# Reshaping a minibinder against an Actinosynnema flavodoxin-like protein

One arginine stands out at this site on the flavodoxin-like domain-containing protein from Actinosynnema: three acidic side chains of a 76-residue minibinder converge on it. Everything said here about structures and binding comes from computational prediction, with nothing measured.

Target sequence: MVQALVVYESMFGNNRALAEAIAEAVGGVAVEVGVAPEALPPEVDLLFVGAPTHALTLSSDATRWAAATEHADGPLVSNGRSMREWLANLTGAEGVAAHPFGTHVKVTWPPSSAARSIGKKLRALGCVVGEPKSFKVTGFTGPFAPGEVERAKLWARTALSGAPAR

Starting binder: NEEELFRDIDEIDDLEDKIDKADKSERLKYYKEILEILDRIYERNGDDVLEEYLSFEGYGEEVKEIIKILEKALNQ

Structure prediction before any mutation:
């Protein structure tokens, strides 16, 4: 039986909702990056890693402060350990099938994305990395463009079908 | 052109990774490098194109503010 883990960073909840939909579609567990395990559990056969696209890449202190300013009423969904920090220190991922994902606003097809950056970092960790996927959100707080969540579920199920158990 | 943008974005990404581990003096250096790369991206691609990508203008403004704070903290 393949066990899937979905690790996500989210500012306004879009990427959290996407990660939860992916986890449901593949029978896995979604975990916010701030509390994700530093050593990948050996029973995890399939890893999805996702973050919102900030300036065509992963979030930073600067882009998190900019995002927080636009959402004055409360903290971002992810307000602890960042995706950059988690990926920099993650152990036990060698040989794991890993699928990077992300979200983007406005453009139909961004030339670069958080998913691309995640894929680079996962490859450096020794993962077997699938093609990065990014999903369109119509505004900072949503909703997703029509069909995007279903596209993500189908993509995730396809990744599950191709994943060998460890 | 697209290849140049990927290279510029990768360079910013690498600098942000370095910033996570850096002291104030090193952070100032890296943020100034990021600002130079952002200026190059805007020059090559124009404001209209980059406005479509999430957070680009906000990022540039925050980088400038961080530089000001670091310069004051370092008496520069």
């Amino acid at each position: 039986m393949v066990q899937a883990l979905v690790v996500y960073e989210s500012m306004f909840g879009n990427n959290r909702a996407l990660a939860e939909a992916i986890a449901e579609a593949v029978g896995g567990v979604a975990v916010e990056v701030g509390v994700a395990p530093e050593a990948l559990p050996p029973e995890v056969d399939l890893l999805f890693v996702g973050a919102p696209t900030h300036a065509l890449t992963l979030s930073s202190d600067a882009t998190r402060w900019a995002a927080a300013t636009e959402h004055a009423d409360g903290p971002l969904v992810s307000n602890g350990r960042s995706m950059r920090e988690w990926l920099a220190n993650l152990t036990g991922a060698e040989g794991v099938a890993a699928h990077p994902f992300g979200t983007h606003v406005k453009v139909t097809w961004p030339p670069s994305s958080a998913a691309r950056s995640i894929g680079k970092k996962l490859r450096a960790l020794g993962c077997v990395v699938g093609e990065p996927k990014s999903f369109k959100v119509t505004g900072f707080t949503g909703p997703f463009a029509p069909g995007e969540v279903e596209r993500a579920k189908l993509w995730a199920r396809t990744a599950l079908s191709g994943a060998p158990a460890r | 052109n697209e290849e140049e943008l990927f290279r510029d974005i990768d360079e910013i990404d690498d600098l942000e990774d370095k910033i996570d581990k850096a002291d104030k003096s090193e952070r100032l250096k890296y943020y100034k490098e990021i600002l130079e790369i952002l200026d190059r991206i805007y020059e090559r691609n124009g404001d209209d194109v980059l406005e479509e990508y999430l957070s680009f203008e906000g990022y540039g403004e925050e980088v400038k503010e961080i530089i000001k704070i670091l310069e004051k903290a370092l008496n520069q």

That arginine is R84, and it meets D13, E16 and D17 of the binder's first helix. Earlier in the same helix, D10 pairs with target R116 and K120, while F6 and I9 make nonpolar contacts. A binder loop reaches target L56, V107 and F140, and the third helix rests against the target helix bearing W65. Each step makes one edit to the current lead, the best design so far.

## Around the binding face

The first step is E52I, in the binder's loop, where the glutamate lies against target V107. What E52I does to predicted binding is leave it about as is. The isoleucine touches target L56 instead, and binder Y53 loses V107, which looks like an even trade. The edit is not kept.

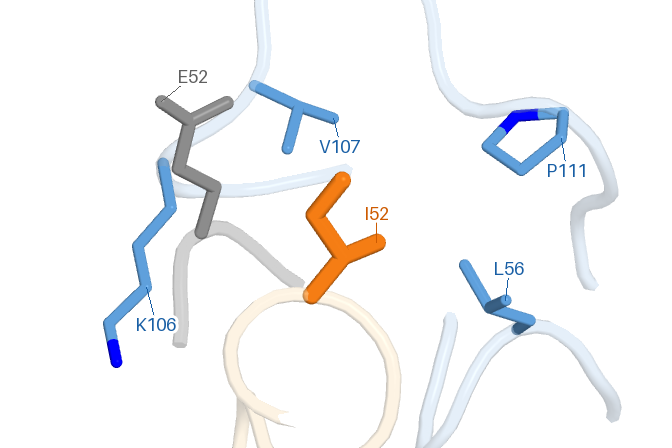
E52I, with the old side chain in gray, the new one in orange, and target L56, K106, V107 and P111 in blue. Throughout, dashed lines are the polar contacts of just the one model drawn; the text goes by what most predictions agree on, which may be fewer bonds.

E16K reverses the charge of a first-helix residue that hydrogen-bonds to target S60 and leans on R84. For this variant, predicted affinity falls sharply relative to the current lead. No reliable bound pose emerges, plausibly because lysine brings a positive charge up against the arginine.

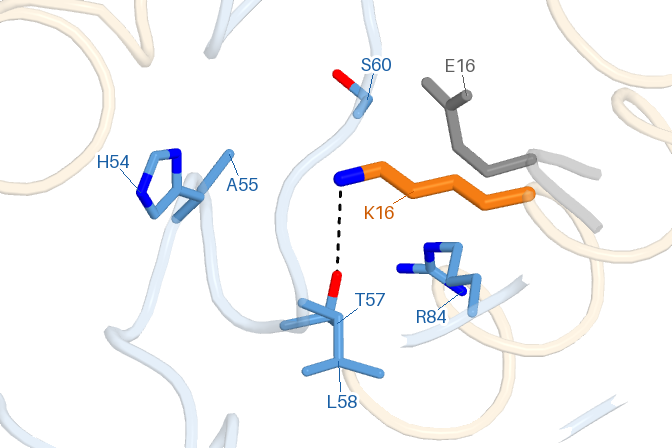
E16K near target T57, S60 and R84.

D10E lengthens the first-helix aspartate that forms salt bridges with target R116 and K120. With D10E, the binder's modelled hold loosens, and its placement becomes uncertain. Since the charge is conserved, the likely problem is geometry: an extra methylene may put the carboxylate out of register with its partners.

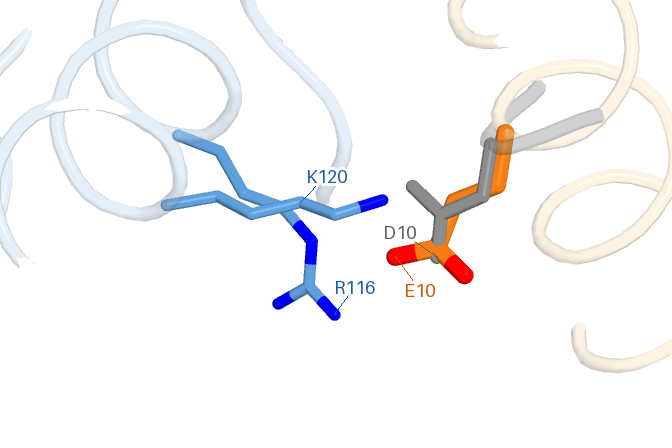
D10E beside target R116 and K120.

In the third helix, Y59L replaces a ring that lies on target A62 and T63. The edit is predicted to weaken binding. There is no dependable complex to inspect, but leucine probably covers these small residues less well than a broad aromatic face does.

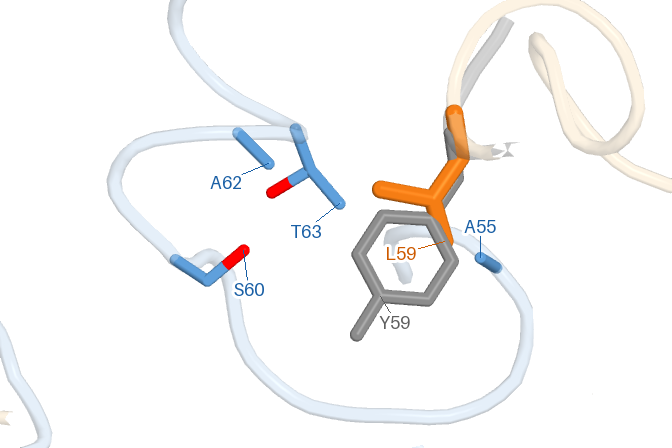
Y59L with target A55, S60, A62 and T63.

## Along the first helix

E2W puts a tryptophan near the binder's amino terminus, where the glutamate only grazes target P111. Computed affinity stays about level, and the current lead stands. The indole does find target W109, but a contact this peripheral apparently adds little.

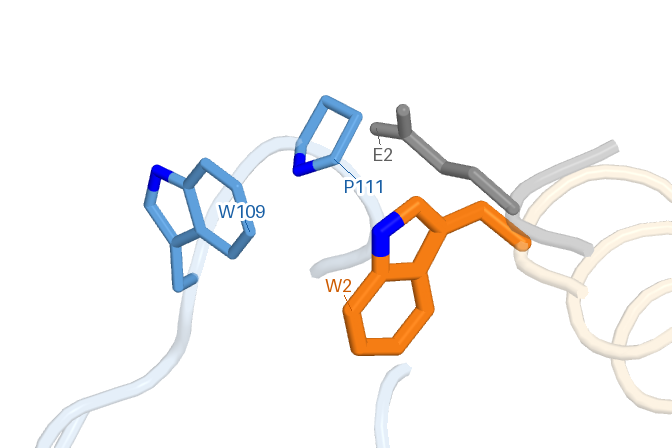
E2W near target W109 and P111.

I9L swaps the isoleucine resting on target L56 for its isomer. With I9L, the predicted grip loosens, leaving no well-defined pose. Size and hydrophobicity hardly change, so the position of the branch seems to matter to the fit.

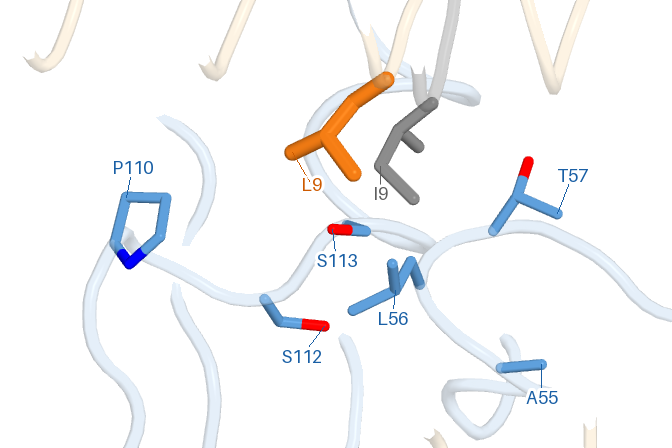
I9L with target A55, L56, T57 and S113.

D17I exchanges an aspartate that bridges target R84 and K121 for a hydrocarbon side chain. Its modelled effect is to weaken binding. The variant cannot be placed with confidence, presumably because both basic residues lose a counter-charge.

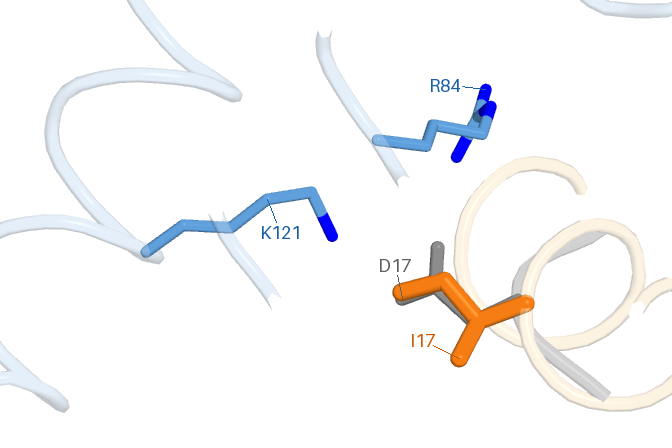
D17I, laid onto the earlier design's pose, with target R84 and K121.

D13F alters a busy position: the aspartate hydrogen-bonds to target T57 and S117, has a backbone hydrogen bond with R84, and forms salt bridges with R84 and K121. For D13F, predicted affinity drops steeply, and no convincing complex forms. A phenyl ring can replace none of the carboxylate's polar interactions and may also crowd the site.

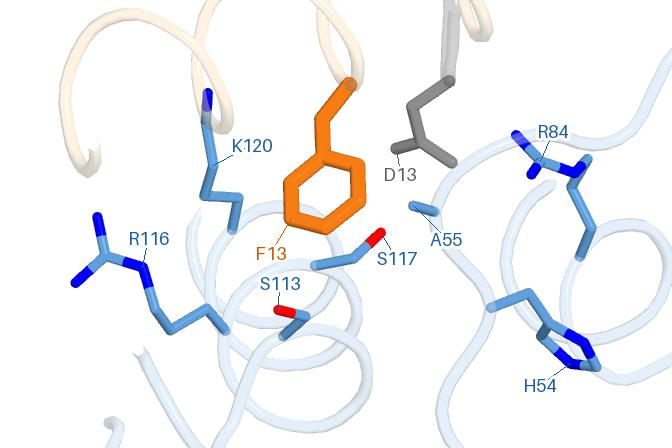
D13F among target R84, R116, S117 and K120.

I9Y returns to the isoleucine on target L56, this time with an aromatic side chain. The binder's computed hold slackens, and its pose is unresolved. Taken with I9L, this suggests a spot that suits the compact, beta-branched shape of isoleucine.

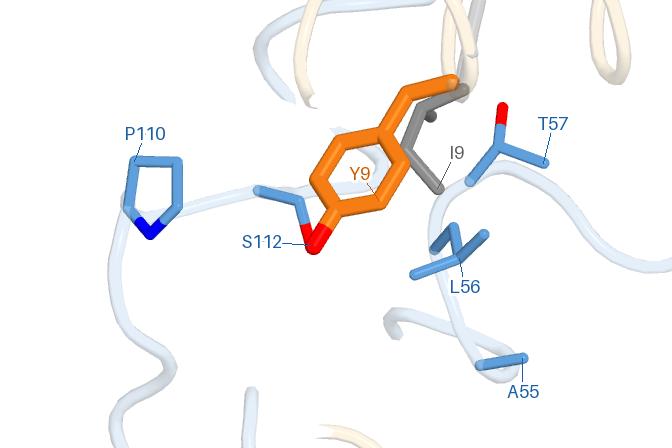
I9Y near target L56, T57, P110 and S112.

## The loop beside target F140

L54P puts proline into the binder's loop, replacing a leucine that touches target F140. The edit leaves predicted binding much as it is and is not carried forward. Proline keeps the F140 contact while others shuffle. Binder L5 gains target W109, and F6 and I9 gain target S113, but binder F6, Y53 and F56 lose target S112, V107 and A55, respectively. The gains and losses appear to cancel.

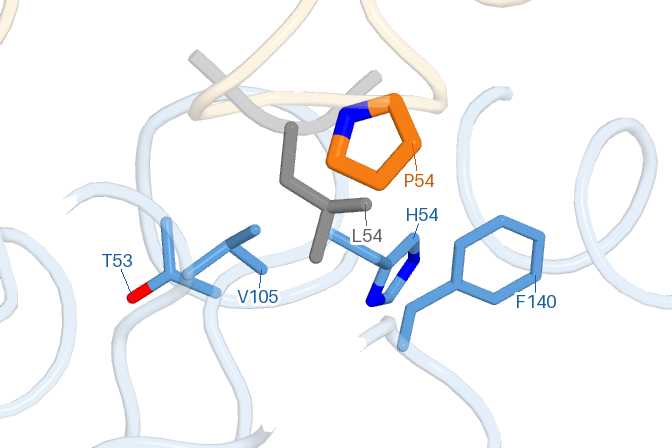
L54P with target T53, H54, V105 and F140.

## The first helix and the target's basic patch

D13S offers a small hydroxyl in place of the carboxylate held among target T57, R84, S117 and K121. Predicted affinity falls far below that of the current lead, with no trustworthy pose. Serine can hydrogen-bond and should cause no crowding, which points to the aspartate's charge and reach as the missing ingredients.

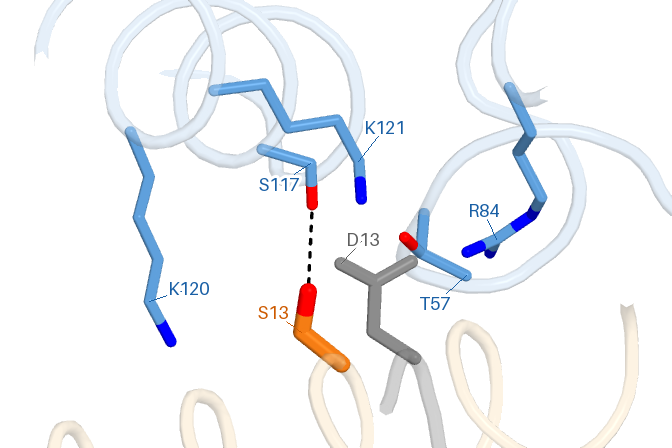
D13S among target T57, R84, S117 and K121.

D13V puts a branched, nonpolar residue of roughly aspartate's size into the same polar network. With D13V, the modelled hold loosens greatly, and again the binder has no settled position. Large, small and similarly sized replacements all fare badly, and their common feature, loss of the carboxylate, is the likeliest cause.

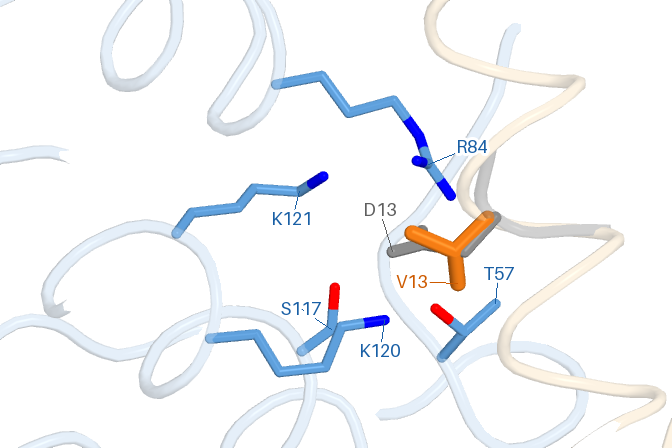
D13V, laid onto the earlier design's pose, with target T57, R84, S117 and K121.

F6I replaces a ring that contacts target P111, S112 and R116. What F6I does to predicted binding is strengthen it greatly, and the variant becomes the current lead. Isoleucine touches only P111, so the contacts alone do not explain the gain. Perhaps the smaller side chain lets the helix seat more comfortably.

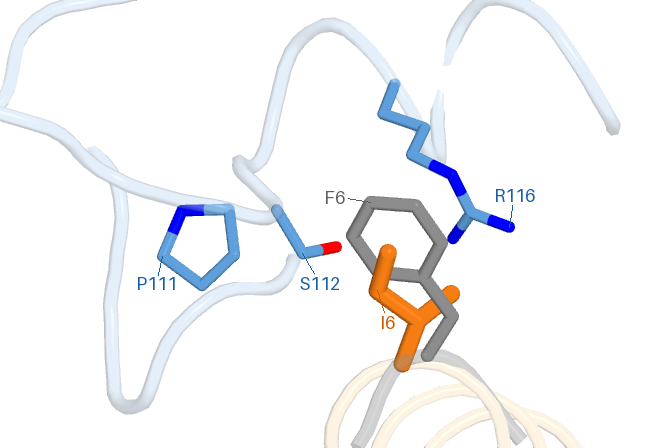
F6I beside target P111, S112 and R116.

## The third helix and target W65

On the F6I background, E62A shortens a binder glutamate that lies against target A62, W65 and A66 and hydrogen-bonds to W65. Computed affinity rises, and the edit is kept. The new alanine still touches target A62 and W65, and binder E65 now reaches W65 too. A methyl group may let the helices nestle together without burying a charge, which could outweigh the lost hydrogen bond.

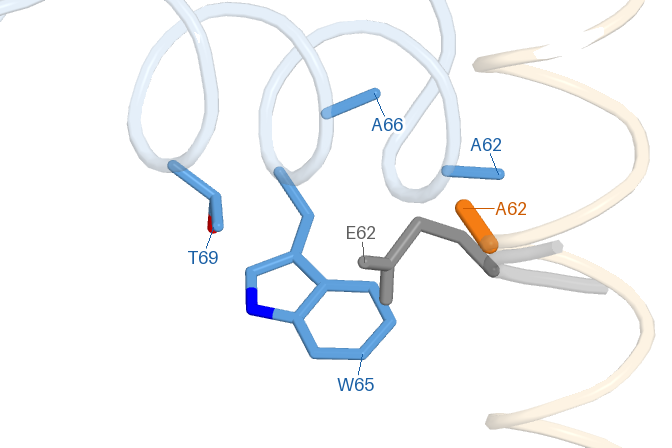
Binder edit E62A facing target A62, W65, A66 and T69.

## Charged positions in the first helix and loop

With F6I/E62A in place, D10W substitutes an indole for the aspartate paired with target R116 and K120. The binder's predicted hold loosens markedly. Tryptophan lies against R116, S117 and K120, and binder D14 takes up a salt bridge to K120. Binder L54 gains target A55, while F56 shifts from A55 to target H54. The added packing apparently cannot replace the original ion pairs. Together with D10E, this argues for a short acid here.

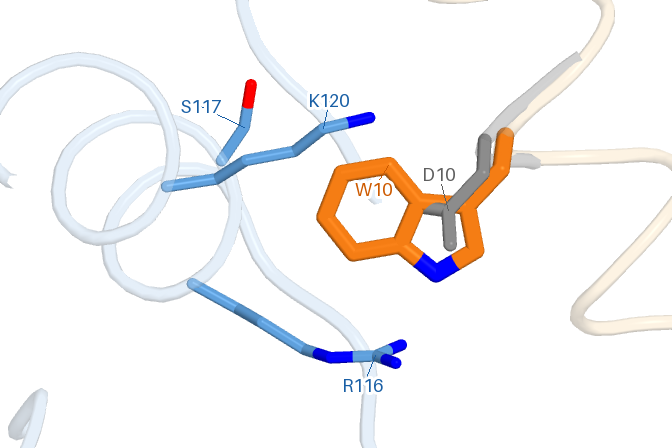
D10W with target R116, S117 and K120.

E16D shortens the glutamate that hydrogen-bonds to target S60 and rests against R84. The edit strengthens modelled binding and joins the current lead. Aspartate gives up the hydrogen bond but still touches both residues, and now forms a salt bridge with R84. Elsewhere, binder I69 gains target W65 and binder F56 loses target A55. The new ion pair is the probable benefit, consistent with the cost of lysine at this position.

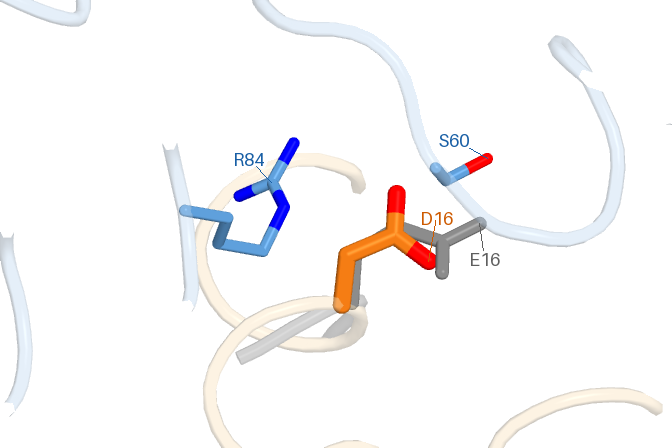
E16D beside target S60 and R84.

K21R exchanges one basic residue for another farther along the first helix, where the lysine has no lasting contact with the target. For K21R, predicted affinity falls a long way. Arginine finds no steady partner either. Binder I69 loses target W65, and binder D20 is no longer near the like charge of target E85, which should if anything help. These changes do not account for so large a loss.

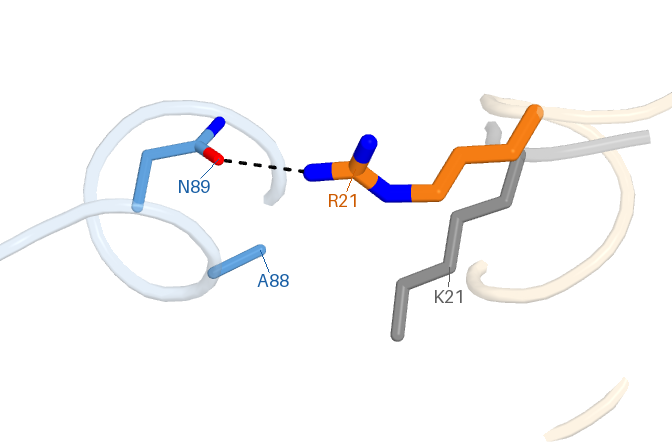
K21R with target A88 and N89.

E51M replaces a loop glutamate that, in the current lead, forms a salt bridge with target K106. With E51M, the computed hold becomes much looser. Methionine makes no persistent contact with the target, so the loop has probably lost an electrostatic tether and gained nothing in return.

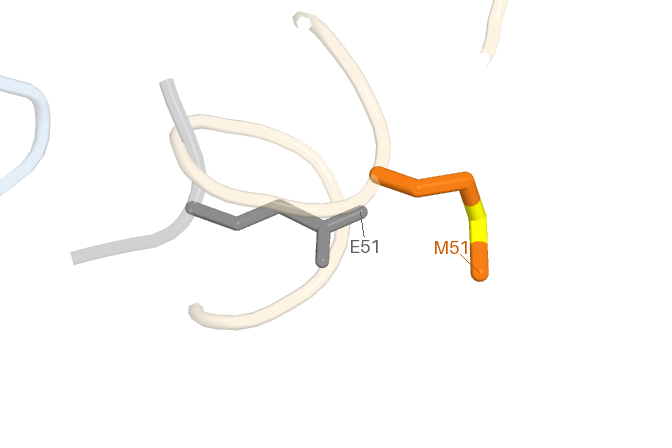
E51M, with the old binder laid onto the new pose and no target residue close enough to draw.

## The whole interface

The best design overall is F6I/E16D/E62A, which is predicted to bind far better than the start and has a confidently modelled interface.

Final binder: NEEELIRDIDEIDDLDDKIDKADKSERLKYYKEILEILDRIYERNGDDVLEEYLSFEGYGEAVKEIIKILEKALNQ

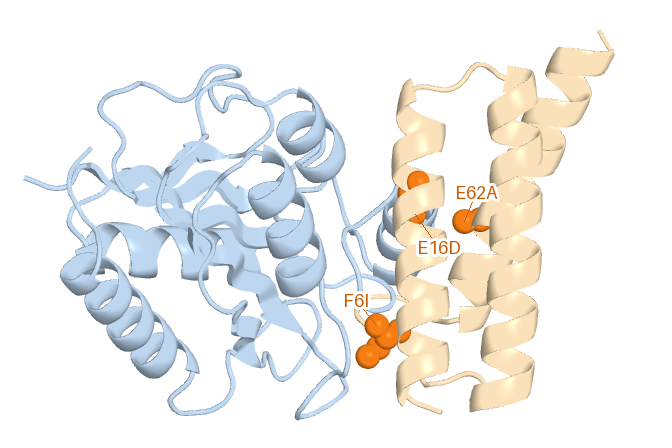
The final complex, with the target in pale blue, the binder in pale orange, and the side chains changed by F6I/E16D/E62A as orange spheres.

The binder's loop sits differently in this model than at the start. Y53 now lies among target F12, P52, H54, V105 and F140 and hydrogen-bonds to N14 and T103. Binder E52 bonds to the backbone of target V105 and K106, and binder S55 to target E70. No single step accounts for this arrangement, and Y53 and S55 are untested by edits.

Above all, the predictions favor a row of aspartates at binder positions 10, 13, 16 and 17, facing target R84, R116, K120 and K121. D13 sits at the centre and tolerates none of the replacements tried, while at 10 and 16 aspartate does better than glutamate. The models also favor an acid at binder position 51 to meet target K106.

Around these charges, they favor isoleucine at binder positions 6 and 9, tyrosine over leucine at 59, and a small alanine at 62 against the target's W65 helix. They disfavor neutralizing or reversing the interface acids at 10, 13, 16, 17 and 51, trading their salt bridges for hydrophobic bulk, reshaping position 9 and, for reasons the contacts leave unclear, putting arginine at 21.